The target is the EKC/KEOPS complex subunit Tprkb-like protein from sea stars (Asteroidea): MLTPDFAVKFQLELFPETEVCIALFKDVKNVDEIKNIIMAGEIDAALLSPKMIIDPFQVLIAANKTLHVKKHGLKMQTRNINSEVLFNLSPTNNISASFKRFGLTQEDTGLLAVTLDDASLDKMLAVESSVDGCAVSLDDLASFTDESLIKQVYKIQEEELRVCSVLDAVVSRMSGKEML

The starting design is a 67-residue minibinder: GEEERLEAIKNLEKAARKFGMFVYSSDKDTLRDLLEDFEKLKEKAKGSKFEEEFNKLVEYVEKKLAE

The site is mostly helical. On the target, an acidic stretch containing E159, E160 and D168 leads to the small residues S172, S175 and G176, then to E178 and M179. Target F57, N64, K65 and H68 form another part of the surface. The binder meets the site with helix 1, the following loop and helix 3.

All structures and binding effects described here come from computation, and none from measurement. Each trial alters the baseline, meaning the best design so far, and is compared with it.

Trial 1 makes A16R in helix 1, where the alanine rests against target S172 and forms a backbone hydrogen bond with S175. The result is a large predicted gain, and A16R enters the baseline. Arginine keeps the backbone bond, adds a hydrogen bond to S172 and lies along S175 and G176. These small target residues probably leave room that a long side chain can fill.

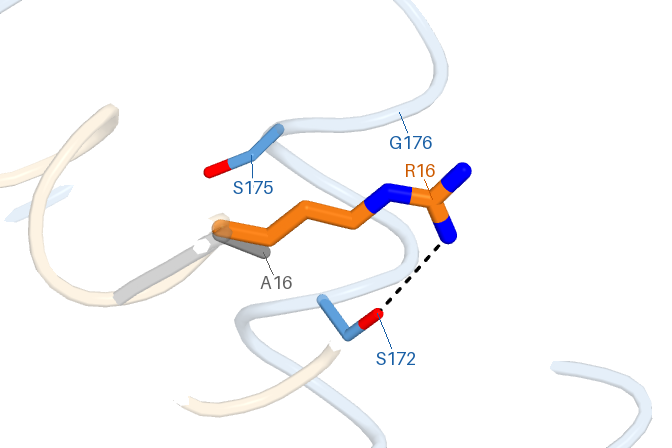
A16R is shown with the old side chain in gray, the new one in orange, and target S172, S175 and G176 in blue. These views use one predicted model apiece and draw its polar contacts as dashes; the discussion ignores those that don't recur across predictions.

Trial 2 makes K56F in helix 3, replacing a lysine that touches target M179. It comes out behind in the prediction. Phenylalanine reaches both E178 and M179 of the target, but binder F19 loses its contact with M179, so the new ring may be competing with a neighbor.

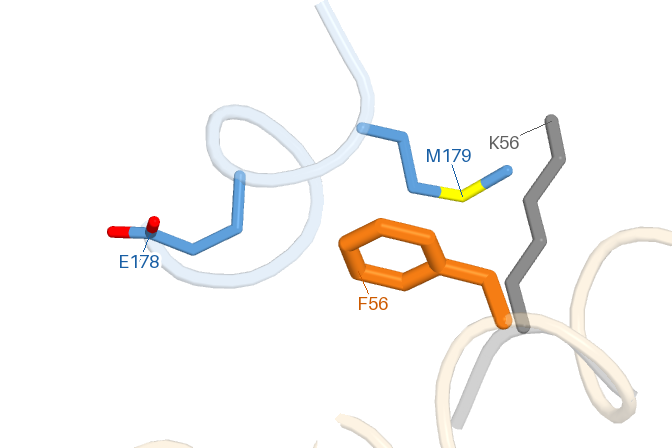
K56F is shown beside target E178 and M179.

Trial 3 tests F19M in helix 1, where the ring covers target S175, E178 and M179. The substitution is expected to reduce affinity. Methionine gives up E178, and binder R16 loses some contact with S175. New hydrogen bonds from binder G20 and Y60 apparently do not make up for the broad aromatic face.

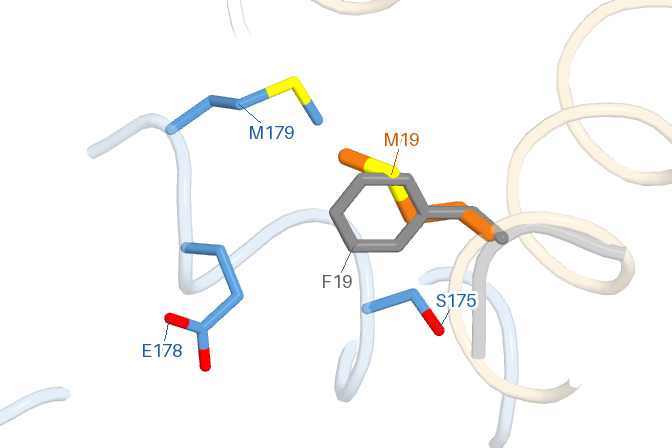
F19M appears with target S175, E178 and M179.

In trial 4, M21G replaces a helix 1 methionine that leans on target F57. A large predicted loss follows. The variant cannot be placed reliably on the target, so its contacts are unknown. Glycine plausibly costs both a hydrophobic contact and some helix stability.

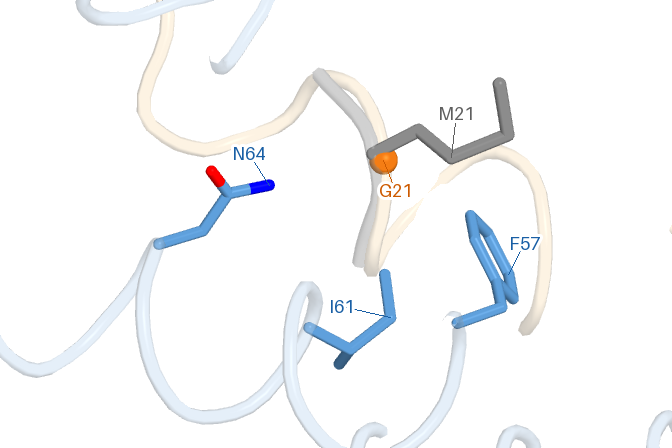
M21G is shown near target F57, I61 and N64.

Trial 5 returns to the lysine beside target M179 with K56I. This variant comes out behind in the prediction. Isoleucine still touches M179, so the contacts do not explain the result, although neither hydrophobic replacement has matched lysine.

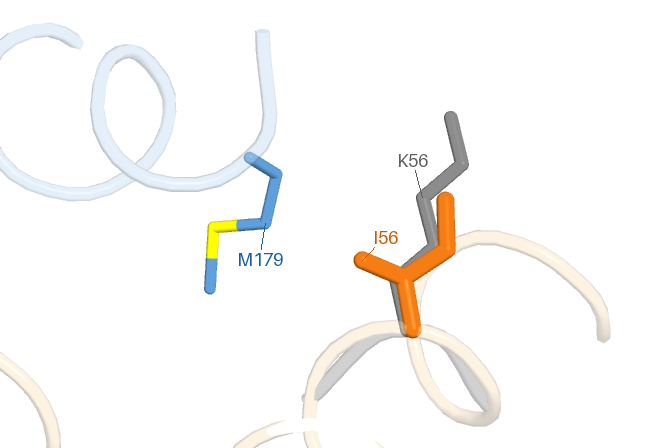
K56I is drawn with target M179.

Trial 6 makes S25Y in the binder's loop, where serine only grazes target L14. It is expected to reduce affinity greatly. No dependable model of the complex emerges; one possibility is that the position lacks room for a ring.

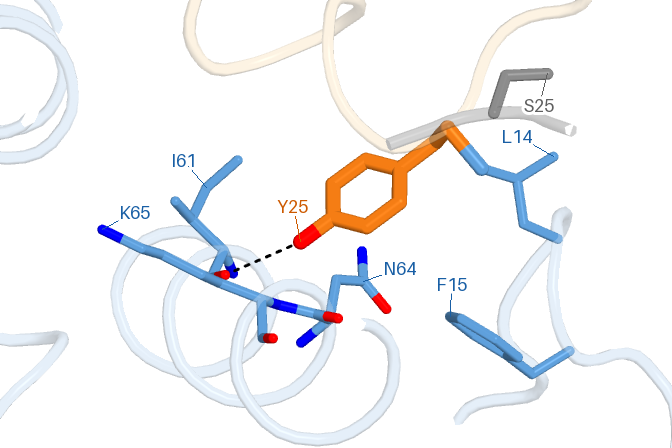
S25Y appears with target L14, F15, I61, N64 and K65.

Trial 7 combines R16S/M21Y, changing the arginine that spans target S172, S175 and G176 and the methionine against F57. The pair falls far behind in the prediction, and its binding arrangement is uncertain. Lost reach at binder position 16 or added bulk at 21 could be responsible.

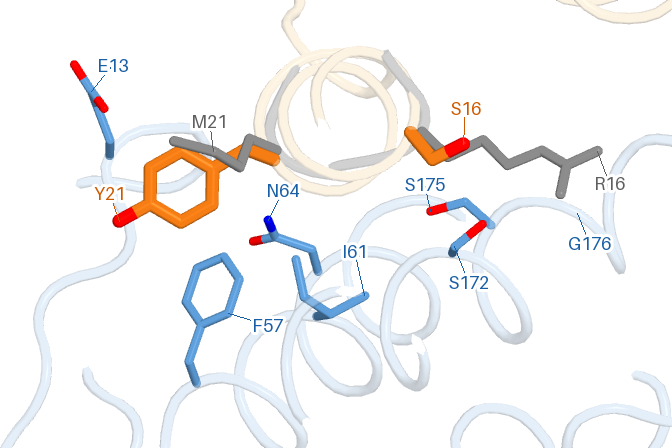
R16S/M21Y is shown with target residues including F57, S172, S175 and G176.

Trial 8 tests L57M at a helix 3 leucine in contact with target M179. The predicted loss is large. Methionine keeps that contact and binder G20 gains a backbone hydrogen bond, but packing is lost between binder R16 and target S175, and between binder Y60 and target E178. Leucine's shape may help position the surrounding interface.

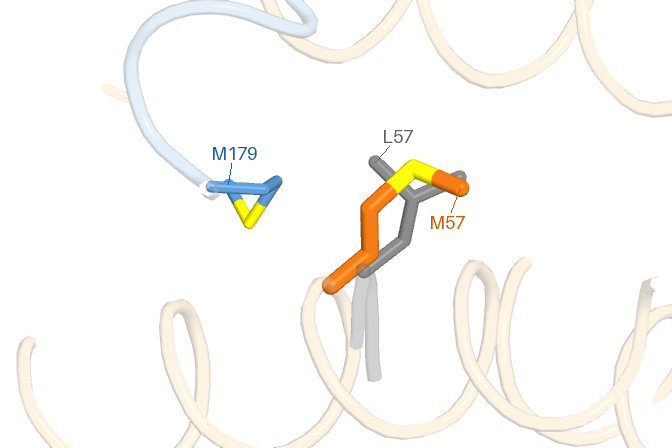
L57M is shown next to target M179.

Trial 9 makes E13T/K64R. Binder E13, in helix 1, touches target C164, A169 and S172 and forms a salt bridge with R173, while lying near the like-charged E160. Binder K64, in helix 3, hydrogen bonds to target H68. The pair is expected to enhance affinity, and both substitutions join the baseline. Threonine sits against target C164 and D168, while the arginine only brushes H68. Relief of repulsion in the acidic stretch may outweigh the lost bonds, but neither substitution is tested alone.

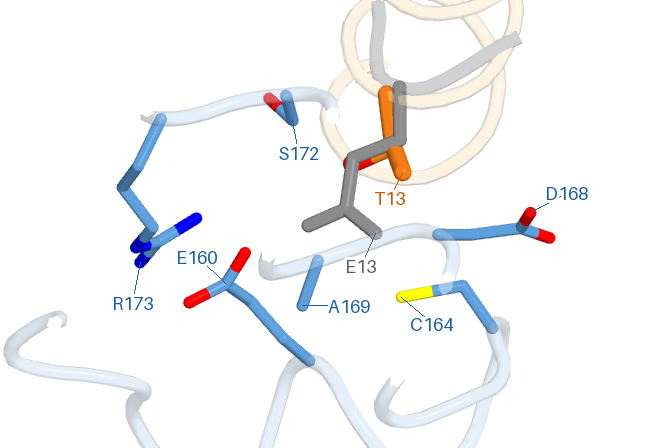
E13T appears with target E160, C164, D168, A169, S172 and R173.

Trial 10 pairs R16Q/F22V in helix 1. The arginine lies across target S172, S175 and G176, and the phenylalanine skims target E13 and L14. The variant comes out far behind in the prediction. Glutamine retains S172 and S175 but misses G176, and valine keeps only a faint contact with L14. Both side chains are smaller, and either could account for the loss.

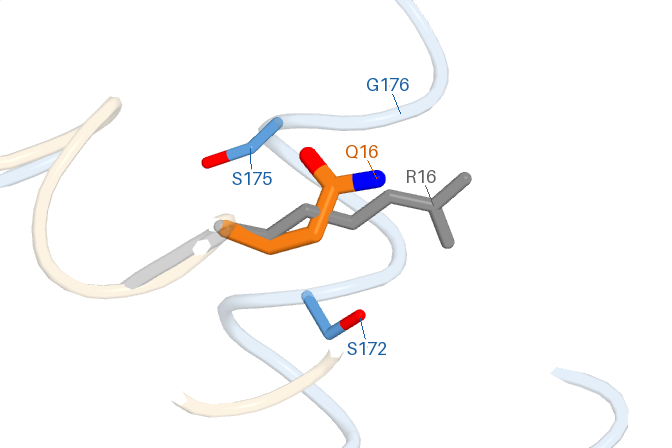
R16Q is drawn with target S172, S175 and G176.

Trial 11 makes I9Y/R17F, also in helix 1. The isoleucine meets target E159 and E160, while the arginine touches F57 and V171 and forms a salt bridge with D168. The outcome is a large predicted loss. Both rings keep the same neighbors, but the salt bridge disappears. Although binder L6, K10 and T13 gain contacts, R16 loses packing against target S175 and G20 loses its backbone hydrogen bond to target N64. One or both rings may shift the helix.

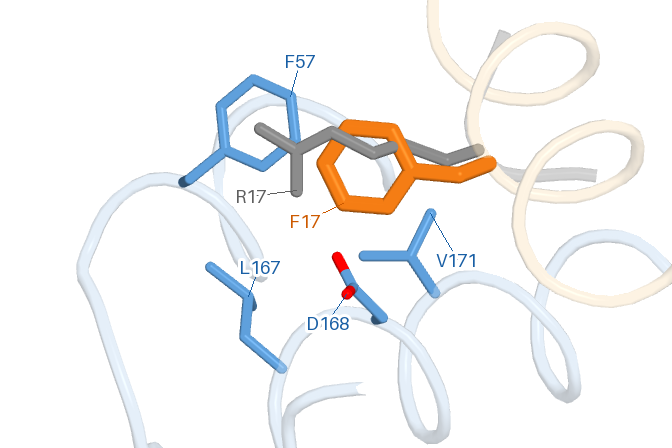
R17F is shown among target F57, L167, D168 and V171.

Trial 12 reverses a charge with K49E, at a binder loop position that has no lasting contact with the target. Predicted affinity is essentially unchanged, and the baseline keeps lysine. Glutamate makes no steady contact either, which probably explains the indifference.

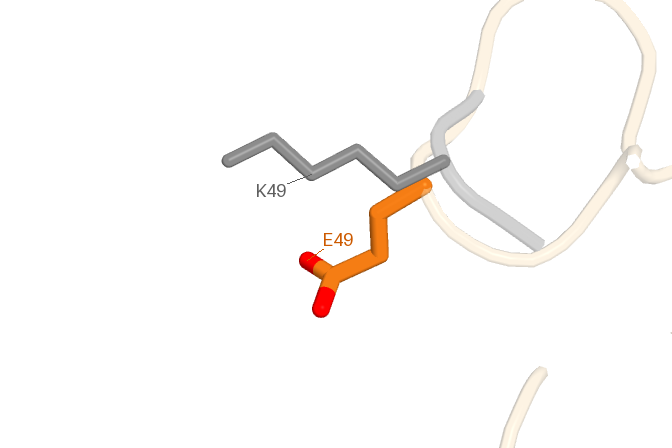
K49E is shown with no target residue close enough to draw.

Trial 13 revisits the leucine against target M179 with L57Y. This is expected to reduce affinity sharply. Tyrosine still reaches M179, but binder R16 loses packing against target S175 and lies near the positive R173. The backbone hydrogen bond of binder G20 switches from target N64 to S175. As with methionine, a different shape here seems to disturb contacts elsewhere.

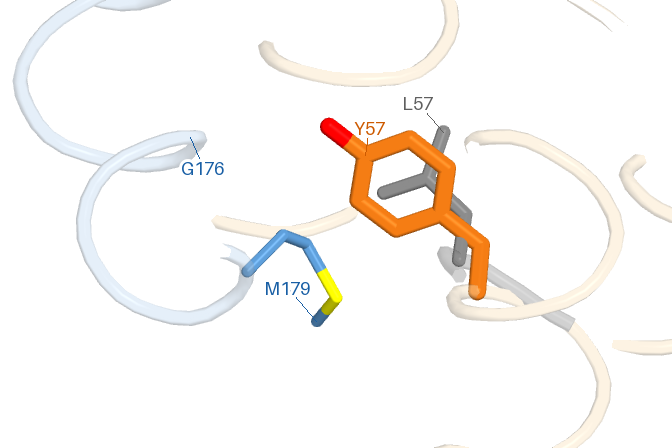
L57Y appears beside target G176 and M179.

Trial 14 makes Y24S in the binder's loop. The tyrosine lies against target N64, K65 and H68 and hydrogen bonds to K65. The prediction puts the variant far behind. Serine holds only H68, through contact and a backbone hydrogen bond, and binder G20 loses its bond to target N64. The large side chain probably anchors this end of the interface.

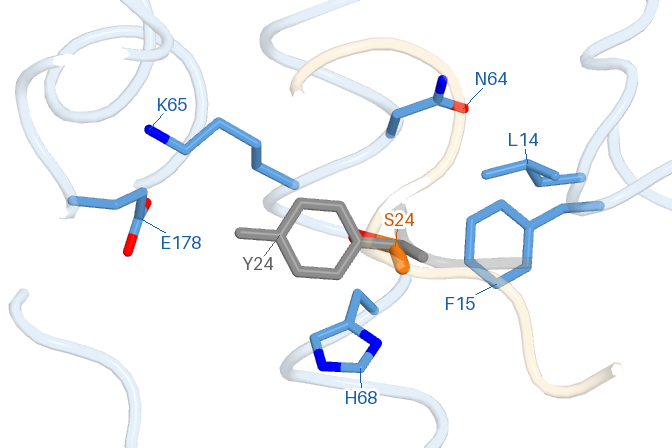
Y24S is shown with target residues including N64, K65 and H68.

Trial 15 tests R16H/F19N, changing two residues that together cover target S172, S175, G176, E178 and M179. The result is a predicted loss. Both new residues hydrogen bond to S175, and histidine also touches S172 and M179, but neither reaches G176 or E178. The added polar bonds seem not to repay the lost coverage.

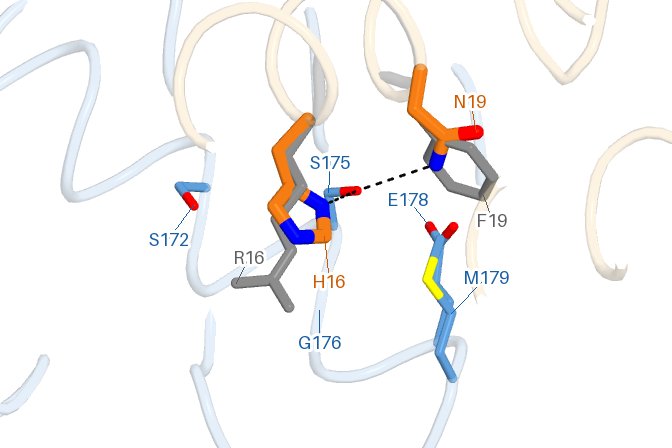
R16H/F19N is drawn with target S172, S175, G176, E178 and M179.

Trial 16 makes Y24F/Y60I. Binder Y24 contacts target N64, K65 and H68, and binder Y60, in helix 3, rests on target E178. Together the substitutions are expected to reduce affinity greatly. Phenylalanine stays against K65 and H68 but loses N64 and the hydrogen bond to K65, while isoleucine finds no stable partner. The missing hydroxyl, the missing ring or both may matter.

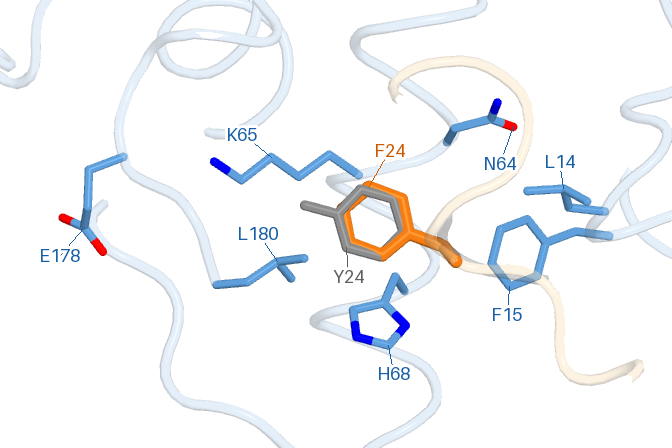
Y24F appears with target residues including N64, K65, H68 and E178.

Trial 17 makes R17V, replacing the arginine that touches target F57 and V171 and pairs with D168. It comes out ahead in the prediction and becomes the baseline. Valine contacts all three, binder K14 takes over the salt bridge to D168, and binder K10 and T13 gain contacts with target C164 and E160, respectively. A compact hydrophobic side chain may suit this spot better than a long or bulky one, although phenylalanine was tried only alongside I9Y.

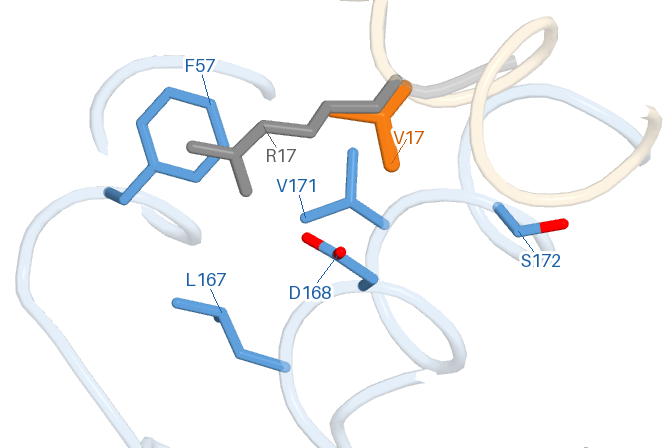
R17V is shown with target F57, L167, D168, V171 and S172.

The best design overall carries E13T/A16R/R17V/K64R. It stands far ahead of the start in the prediction, and its interface is modelled with confidence: GEEERLEAIKNLTKARVKFGMFVYSSDKDTLRDLLEDFEKLKEKAKGSKFEEEFNKLVEYVEKRLAE

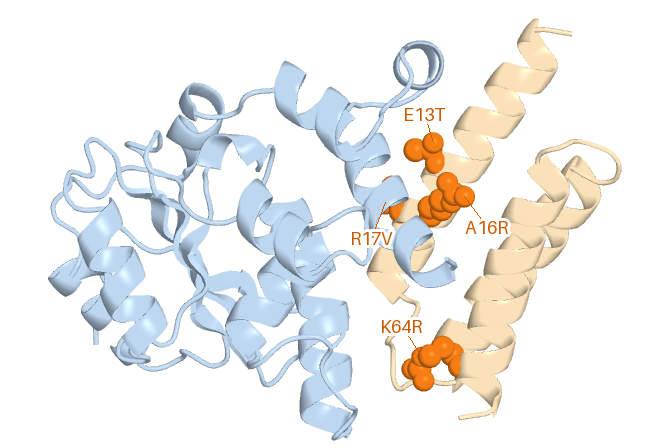
The final complex is shown with the target in pale blue, the binder in pale orange, and the side chains that differ from the start as orange spheres.

Against this target, the predictions favor a helix 1 that complements the charges of the site, with binder E2, R5 and K14 paired with target R162, E159 and D168. They favor compact valine at binder position 17 and long arginine at 16, beside target S172 and S175. Neutral threonine at 13 also appears suitable, with the caveat that it arrived together with K64R.

The remaining predicted interface rests largely on hydrophobic and aromatic binder residues: F19 against target S175 and E178, M21 against F57, Y24 against N64, K65 and H68, L57 against M179, and Y60 against E178. The predictions disfavor stripping the side chains at binder positions 21 and 24, removing the ring at 19, placing tyrosine at 25, or making K56 hydrophobic. At position 57 they prefer leucine even to methionine, a reminder that a substitution can keep its own contact and still unsettle those around it.